The target was a bacterial toxin of the BrnT family, with the sequence: MEIEWDEIKRFANLRKHGYDLAEAGMVFETPYLIDLDLRRDYGEDRWIVLGYLKGDLIVLVYTDRGEKARIISLRKATLKERRIYEKRITYRL

The starting binder was a nanobody (VHH) of 121 residues: QVQLQESGGGLVQPGGSLRLSCAASGRISPGLMMSWFRQAPGKEREFVATANAGGGGTFYADSVQGRFTVSRDNAKNTVYLQMNSLKPEDTAVYYCAIGRPSIYDPDEIYWGQGTQVTVSS

Structure prediction before any mutation:
């Protein structure tokens, strides 16, 4: 999967959360959970992904741009989100 | 709405090979999992293989590990299953699926109609 990002958002995400949007593709290389983000009408489909980046469980938000995923944000998962991941991940077992 | 169509099934001798294809109609997010399941007569549907979005994101049932290879072509919205060293136990209807193991809701999976694979002398 090819990814893209906004460089201003990349810098802001690194400063705010400590994660680099350019590395988001690694999240899709191990088992993950995914939903449409229906919290708002963004005028576009946004996806929320719960998965691993370099040993940390993280939350990734992205939107479709044709054959590319445009990465919007990347942050550490909460304890509640980790419990959801451990309960729901099915294709590892 | 996503619709899936499998093809490539057939009759093959033990030790033979087949390649299954599944084309999806409609727009598919590049982040969704594309998977293969199978159902033998009188048995429940079982997982075979999954192709995640990432280049190294493949997973296999123990019974097919090393013999089957799953791959995907995102430009064509197509998932493939290369089946080598086929055994009579692999005889089943093979279904492709596009789905997401959901964070909040029950898993949402779209199923194809299936293609028959028969491994017999």

The site combined strands, helices and loops of the toxin. The binder's CDR3 lay along the target strand running from Leu33 to Asp35 and reached the helical residue Arg88. CDR1 met target Met1, Tyr32, Trp47, Tyr62 and Asp64, while CDR2 touched target Met1, Phe28, Pro31 and Tyr32. Residues are numbered sequentially along each chain, not by an antibody scheme.

All structures and outcomes here were predicted by modelling, and none was tested by experiment. Each candidate carried replacements in the baseline, the best binder up to that point, and was compared with it.

## Candidate 1: Gly31Phe + Phe59Trp

With Gly31Phe + Phe59Trp, predicted binding was weaker. In CDR1, the Gly31 backbone had hydrogen-bonded to target Tyr32 and Tyr62; in CDR2, Phe59 had rested on target Pro31. The candidate could not be placed reliably on the toxin. Both replacements added bulk, but their effects could not be separated.

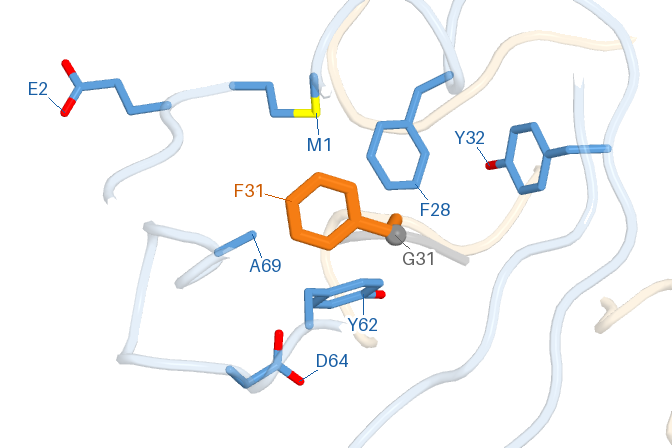
Gly31Phe near target Phe28, Tyr32 and Tyr62, with the old side chain gray, the new one orange and target residues blue. In every panel, a dashed line is a polar contact in that particular model; only those that persist from model to model count as bonds in the text.

## Candidate 2: Leu32Met

The Leu32Met candidate ranked lower. Leu32, in CDR1, had packed against target Trp47, and with methionine no dependable pose emerged. Both side chains are hydrophobic, so the longer, more flexible one may have fitted the indole ring less well.

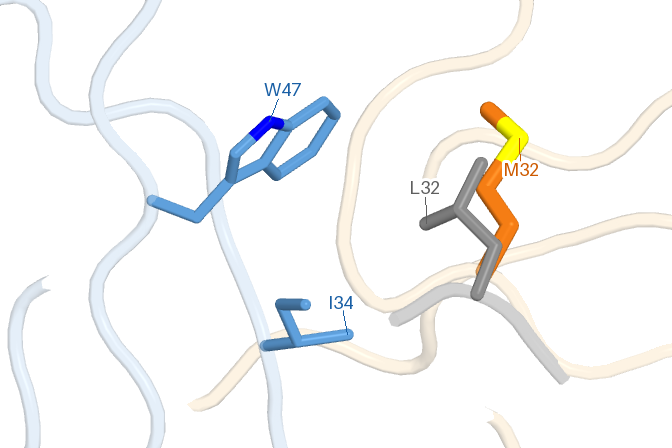
Leu32Met, overlaid on the baseline pose, beside target Ile34 and Trp47.

## Candidate 3: Ser29Arg

Ser29Arg was expected to reduce affinity. This CDR1 serine had sat against target Trp47 and hydrogen-bonded to target Tyr62 and Asp64. Arginine could in principle pair with the aspartate, yet the modelled complex was uncertain. A long side chain probably could not reproduce the hydroxyl's short-range bonds.

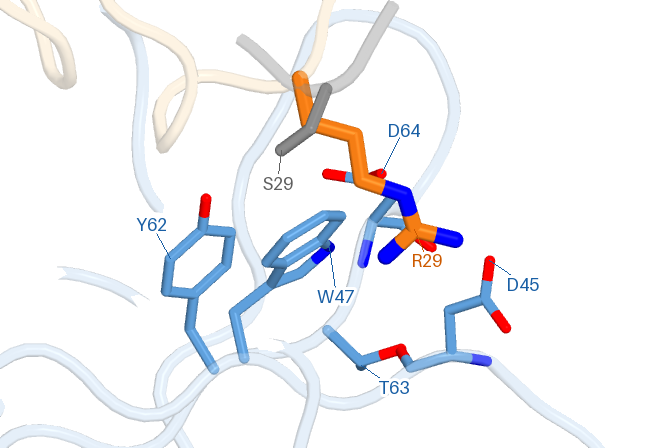
Ser29Arg, overlaid on the baseline pose, with target Trp47, Tyr62 and Asp64.

## Candidate 4: Ser29Phe + Ser102His

The modelled interface deteriorated with Ser29Phe + Ser102His. Phenylalanine removed the hydroxyl at binder position 29, while histidine displaced a CDR3 serine that had bonded to target Asp35 and, through the backbone, to Arg88. No convincing pose remained. Either ring may have been too large for its polar niche.

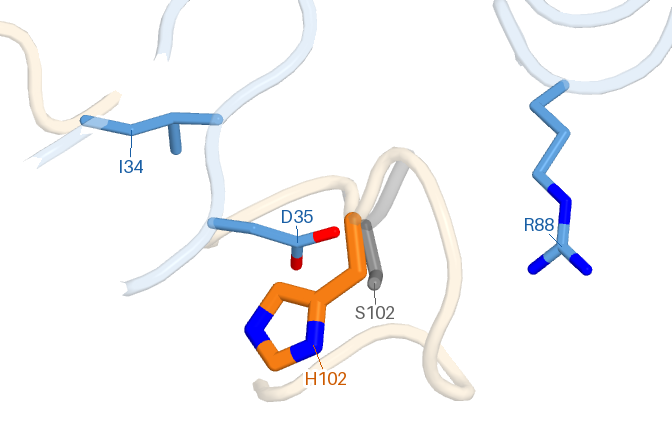
Ser102His beside target Ile34, Asp35 and Arg88.

## Candidate 5: Asp105Gly

The binder with Asp105Gly was predicted to bind more weakly. Asp105, in CDR3, had made a backbone hydrogen bond to target Arg88, and the glycine variant had no well-defined placement. Glycine can also make backbone bonds, so that contact did not explain the loss.

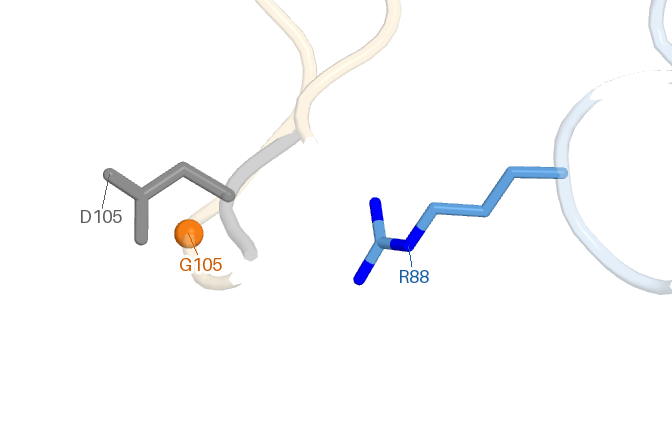
Asp105Gly near target Arg88.

## Candidate 6: Asp105Val

Asp105Val ranked below the baseline. A branched, hydrophobic side chain now occupied the position that had bonded to target Arg88, and the pose was again unreliable. Since valine restricts the backbone whereas glycine frees it, added flexibility could not account for both results.

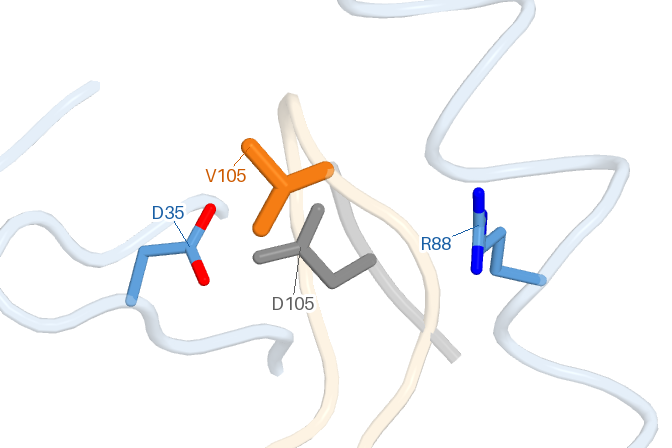
Asp105Val near target Asp35 and Arg88.

## Candidate 7: Gly31Trp

For Gly31Trp, predicted binding was weaker, and the complex could not be modelled with confidence. Glycine had allowed the binder's backbone to approach target Tyr32 and Tyr62. Here a large ring was unfavorable on its own, suggesting, in agreement with candidate 1, that there was little room at this position.

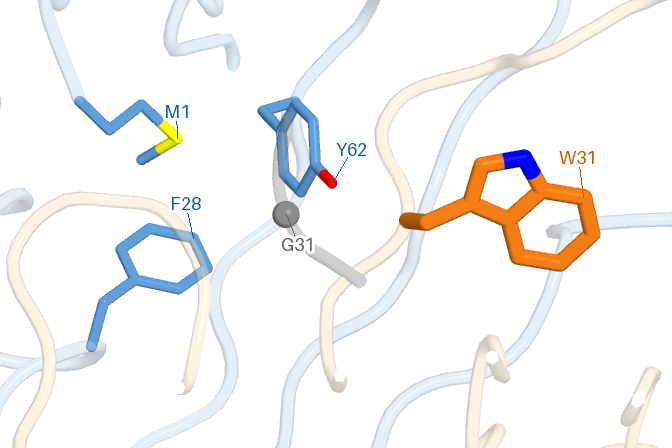
Gly31Trp, overlaid on the baseline pose, among target Met1, Phe28 and Tyr62.

## Candidate 8: Asp105Ser

Asp105Ser was expected to lower affinity. Serine kept the position near target Arg88 small and polar, but gave no trustworthy pose. All three replacements of binder Asp105 had removed a carboxylate, which may have shaped CDR3 or attracted the arginine; the backbone contact alone established neither explanation.

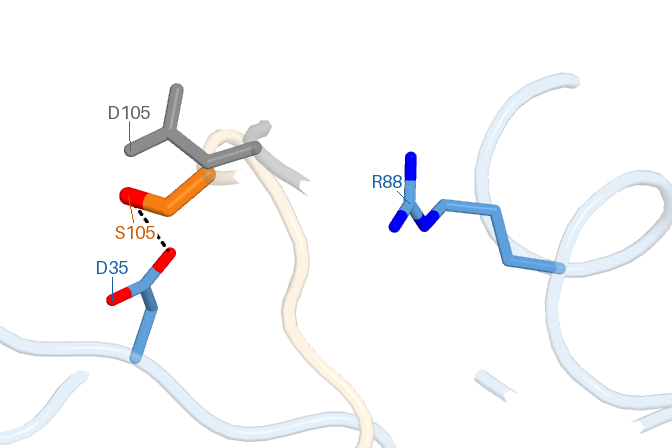
Asp105Ser near target Asp35 and Arg88.

## Candidate 9: Met33Leu + Ala53Phe

The Met33Leu + Ala53Phe candidate ranked lower. Met33 in CDR1 had leaned on target Tyr32. Ala53 in CDR2 had packed against target Met1 and Phe28, with a main-chain hydrogen bond to Met1. The variant's position on the toxin was unresolved; leucine's branching or phenylalanine's bulk could have been responsible.

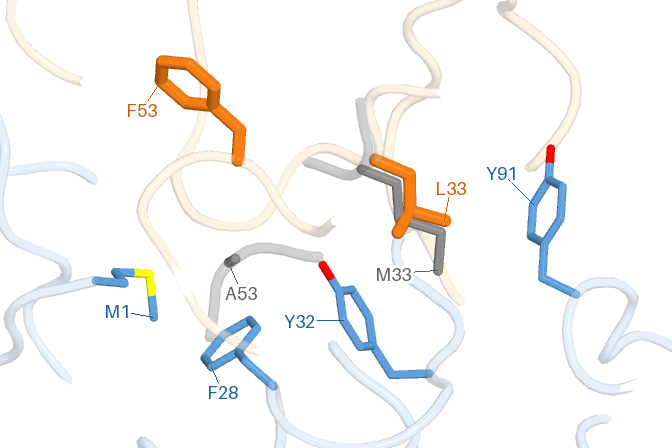
Met33Leu + Ala53Phe, overlaid on the baseline pose, with target Met1, Phe28, Tyr32 and Tyr91.

## Candidate 10: Pro30Ile

With Pro30Ile, predicted binding was much stronger. The CDR1 proline had packed only on target Met1. Isoleucine kept that contact, extended to target Lys68 and Ala69, and made a backbone hydrogen bond to target Asp64. The gain plausibly came from broader nonpolar packing and from freeing a backbone amide, which proline cannot offer as a donor.

Elsewhere, binder Arg27 gained contact with target Leu36, while binder Asn52 and Phe59 lost their packing on target Tyr32 and Pro31, respectively. This candidate became the baseline.

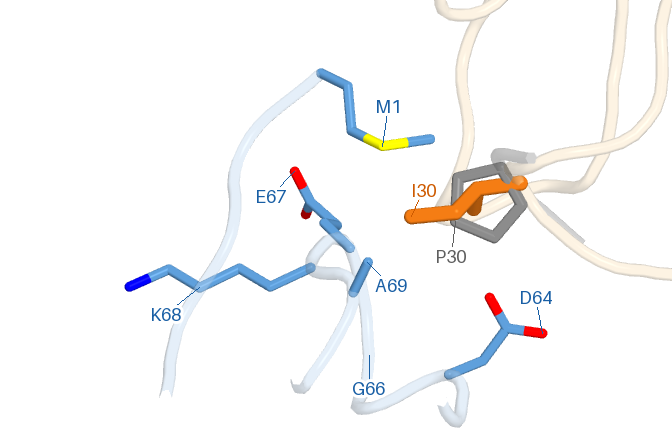
Pro30Ile among target Met1, Asp64, Lys68 and Ala69.

## Candidate 11: Ala53Tyr + Gly54Ala

Ala53Tyr + Gly54Ala made the modelled interface deteriorate. Ala54 packed on target Phe28, which the glycine had only grazed, but Tyr53 made no persistent contact where alanine had met target Met1 and Phe28. CDR3 also lost packing on target Ile34 and Asp35, and the salt bridge from binder Asp107 to target Arg92. The added bulk in CDR2 may have shifted the binder, though neither replacement was tested alone.

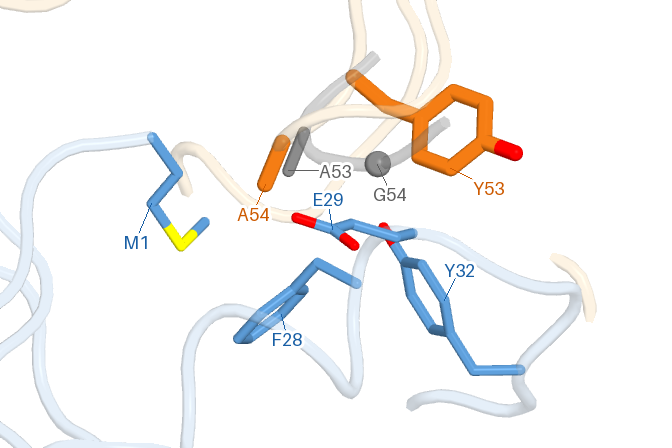
Ala53Tyr + Gly54Ala beside target Met1, Phe28, Glu29 and Tyr32.

## Candidate 12: Leu32Ser

The Leu32Ser variant was predicted to bind more weakly. Leucine had packed against target Ile34 and Trp47, whereas serine merely brushed Ile34. CDR2 gained contacts with target Tyr32, but binder Pro101 and Ile103 lost their packing on Ile34, and binder Arg100 its salt bridge to target Asp35. A small polar side chain apparently left this hydrophobic patch poorly covered.

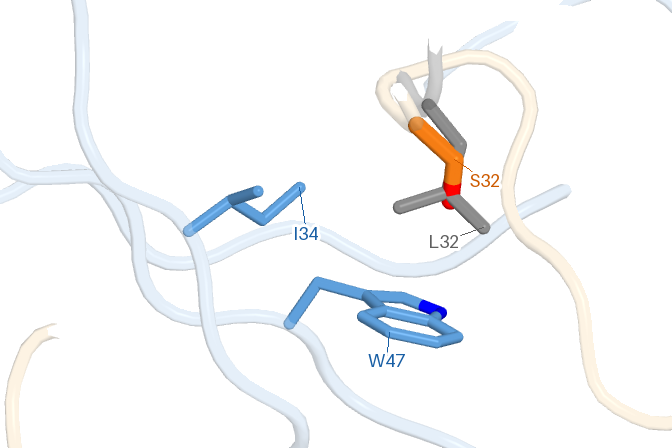
Leu32Ser facing target Ile34 and Trp47.

## Candidate 13: Ser102Phe

Ser102Phe was expected to reduce affinity. Phenylalanine kept the backbone bond to target Arg88 but lost serine's hydrogen bond to target Asp35. Binder Asp105 no longer sat close to the like charge of Asp35, but its bond to Arg88 disappeared, as did the salt bridge from binder Asp107 to target Arg92. Together with candidate 4, this suggested that a small hydroxyl suited the position better than a ring.

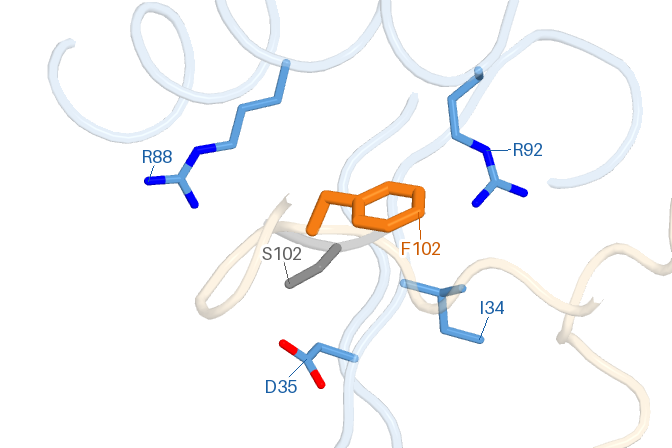
Ser102Phe with target Ile34, Asp35, Arg88 and Arg92.

## Candidate 14: Ile28Asn

Ile28Asn ranked far lower, and no credible pose was obtained. The CDR1 isoleucine had made only glancing contact with target Trp47 and Asp64, too little to explain so large a loss. Its hydrophobic side chain may instead have supported the loop's conformation.

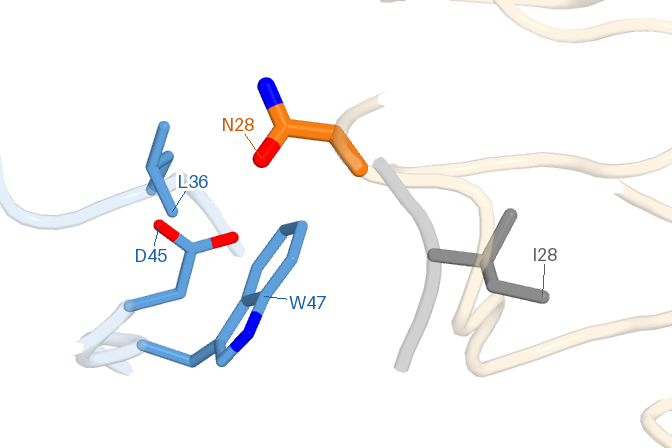
Ile28Asn, overlaid on the baseline pose, near target Leu36, Asp45 and Trp47.

## Candidate 15: Leu32Phe + Gly56Ser

The binder carrying Leu32Phe + Gly56Ser was predicted to bind much more tightly. Phe32 packed on target Trp47, giving up leucine's contact with target Ile34. In CDR2, Ser56 hydrogen-bonded to target Glu29, where glycine had made no lasting contact. Binder Met33 and Asn52 gained packing on target Tyr32, and Asn52 bonded to the backbone of target Thr30.

Binder Arg27 and Pro101 lost packing contacts, and the Asp107 salt bridge to target Arg92 was broken. Ring-to-ring contact and the new hydroxyl–carboxylate bond were both plausible contributors, but neither was isolated. Both replacements joined Pro30Ile in the baseline.

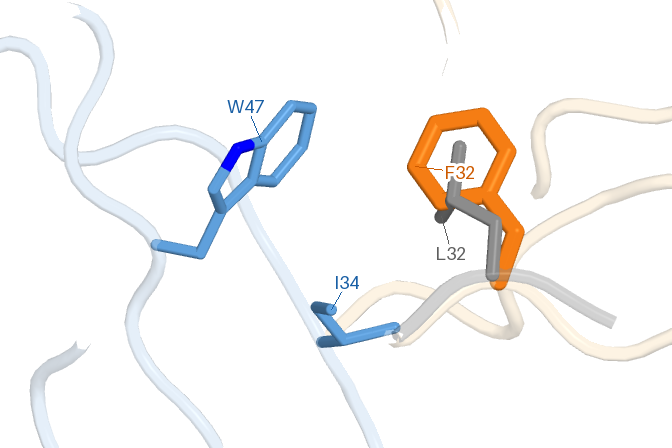
Leu32Phe facing target Ile34 and Trp47.

## Candidate 16: Pro101Arg

The modelled interface improved with Pro101Arg. This CDR3 proline had packed on target Leu33 and paired its main chain with that of target Ile34. Arginine kept the pairing and exchanged the Leu33 contact for packing on target Thr90 and Leu93, with hydrogen bonds to the backbone of Arg92 and Leu93. It probably suited this end of the toxin because its long stem can pack while its tip donates bonds to backbone oxygens.

Binder Ile30 and Thr50 gained contacts with target Glu67 and Tyr91, respectively. Binder Arg27 lost a salt bridge to target Asp45, and binder Asp105 its bond to target Arg88. The replacement was carried forward.

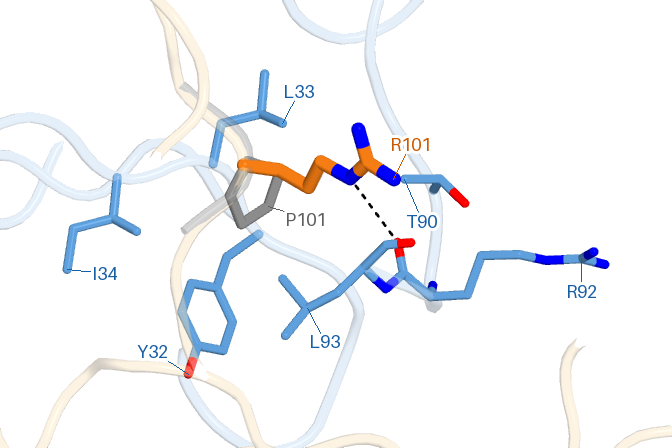
Pro101Arg with target Leu33, Ile34, Thr90, Arg92 and Leu93.

## Candidate 17: Ile109Val

Ile109Val left predicted binding essentially unchanged. The shorter CDR3 side chain still packed on target Leu93, although binder Phe37 lost contact with that leucine, and binder Ile30 with target Glu67. Either branched residue seemed adequate, and the baseline kept isoleucine.

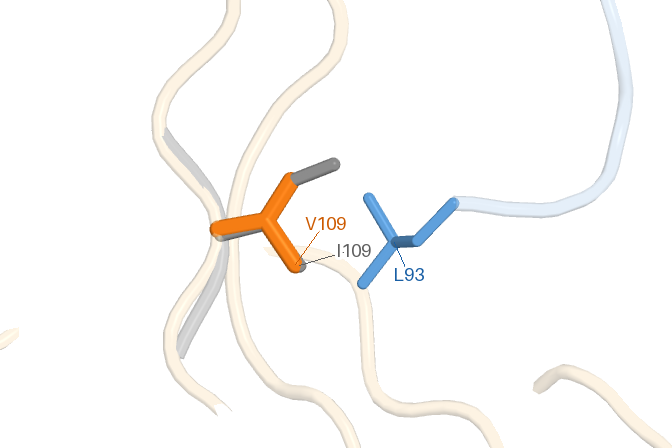
Ile109Val beside target Leu93.

## The resulting design

The best design was candidate 16, which carried Pro30Ile + Leu32Phe + Gly56Ser + Pro101Arg. It ranked far higher than the starting binder, and its interface was predicted with confidence.

Its sequence was: QVQLQESGGGLVQPGGSLRLSCAASGRISIGFMMSWFRQAPGKEREFVATANAGGSGTFYADSVQGRFTVSRDNAKNTVYLQMNSLKPEDTAVYYCAIGRRSIYDPDEIYWGQGTQVTVSS

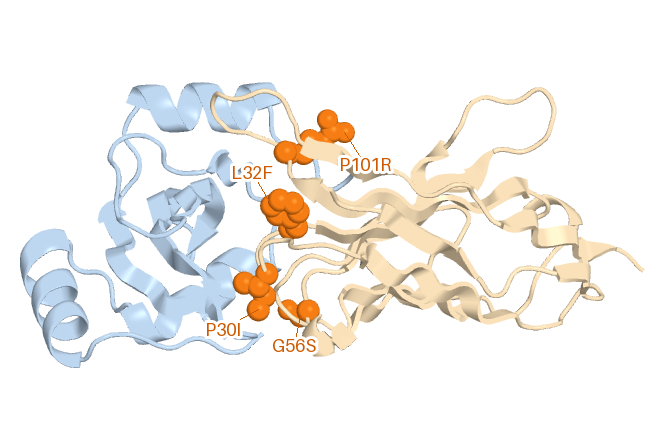
The whole final complex, with the target pale blue, the binder pale orange and the side chains that differ from the start as orange spheres.

## What the predictions favored

In CDR1, the predictions favored small residues at the close polar contacts: Ser29 against target Tyr62 and Asp64, and Gly31 against target Tyr32 and Tyr62. Hydrophobic residues were preferred around them, with Ile28 retained, Ile30 reaching target Met1 and Glu67 to Ala69, and leucine or phenylalanine at binder position 32 covering target Trp47. In CDR2, the best design kept the compact Ala53 and Gly54 beside target Phe28 and offered the Ser56 hydroxyl to target Glu29, although Ser56 and Phe32 were only assessed together.

In CDR3, the favored arrangement surrounded target Asp35 with a salt bridge from Arg100 and hydrogen bonds from Ser102 and the loop's backbone, while Ile103 packed on target Leu33, Ile48 and Leu50. Of these, only Ser102 was varied. Arg101 linked the target strand to the end of the chain, where target Leu93 accepted either isoleucine or valine at binder position 109. Binder Asp105 outranked every alternative tried in the starting design, despite ending up near the like charge of target Asp35.

The predictions argued against large side chains at binder positions 29, 31 and 102, methionine or serine at 32, asparagine at 28, and removal of the carboxylate at 105. Aromatic rings at binder position 53 also fared poorly, though only in combination with other replacements.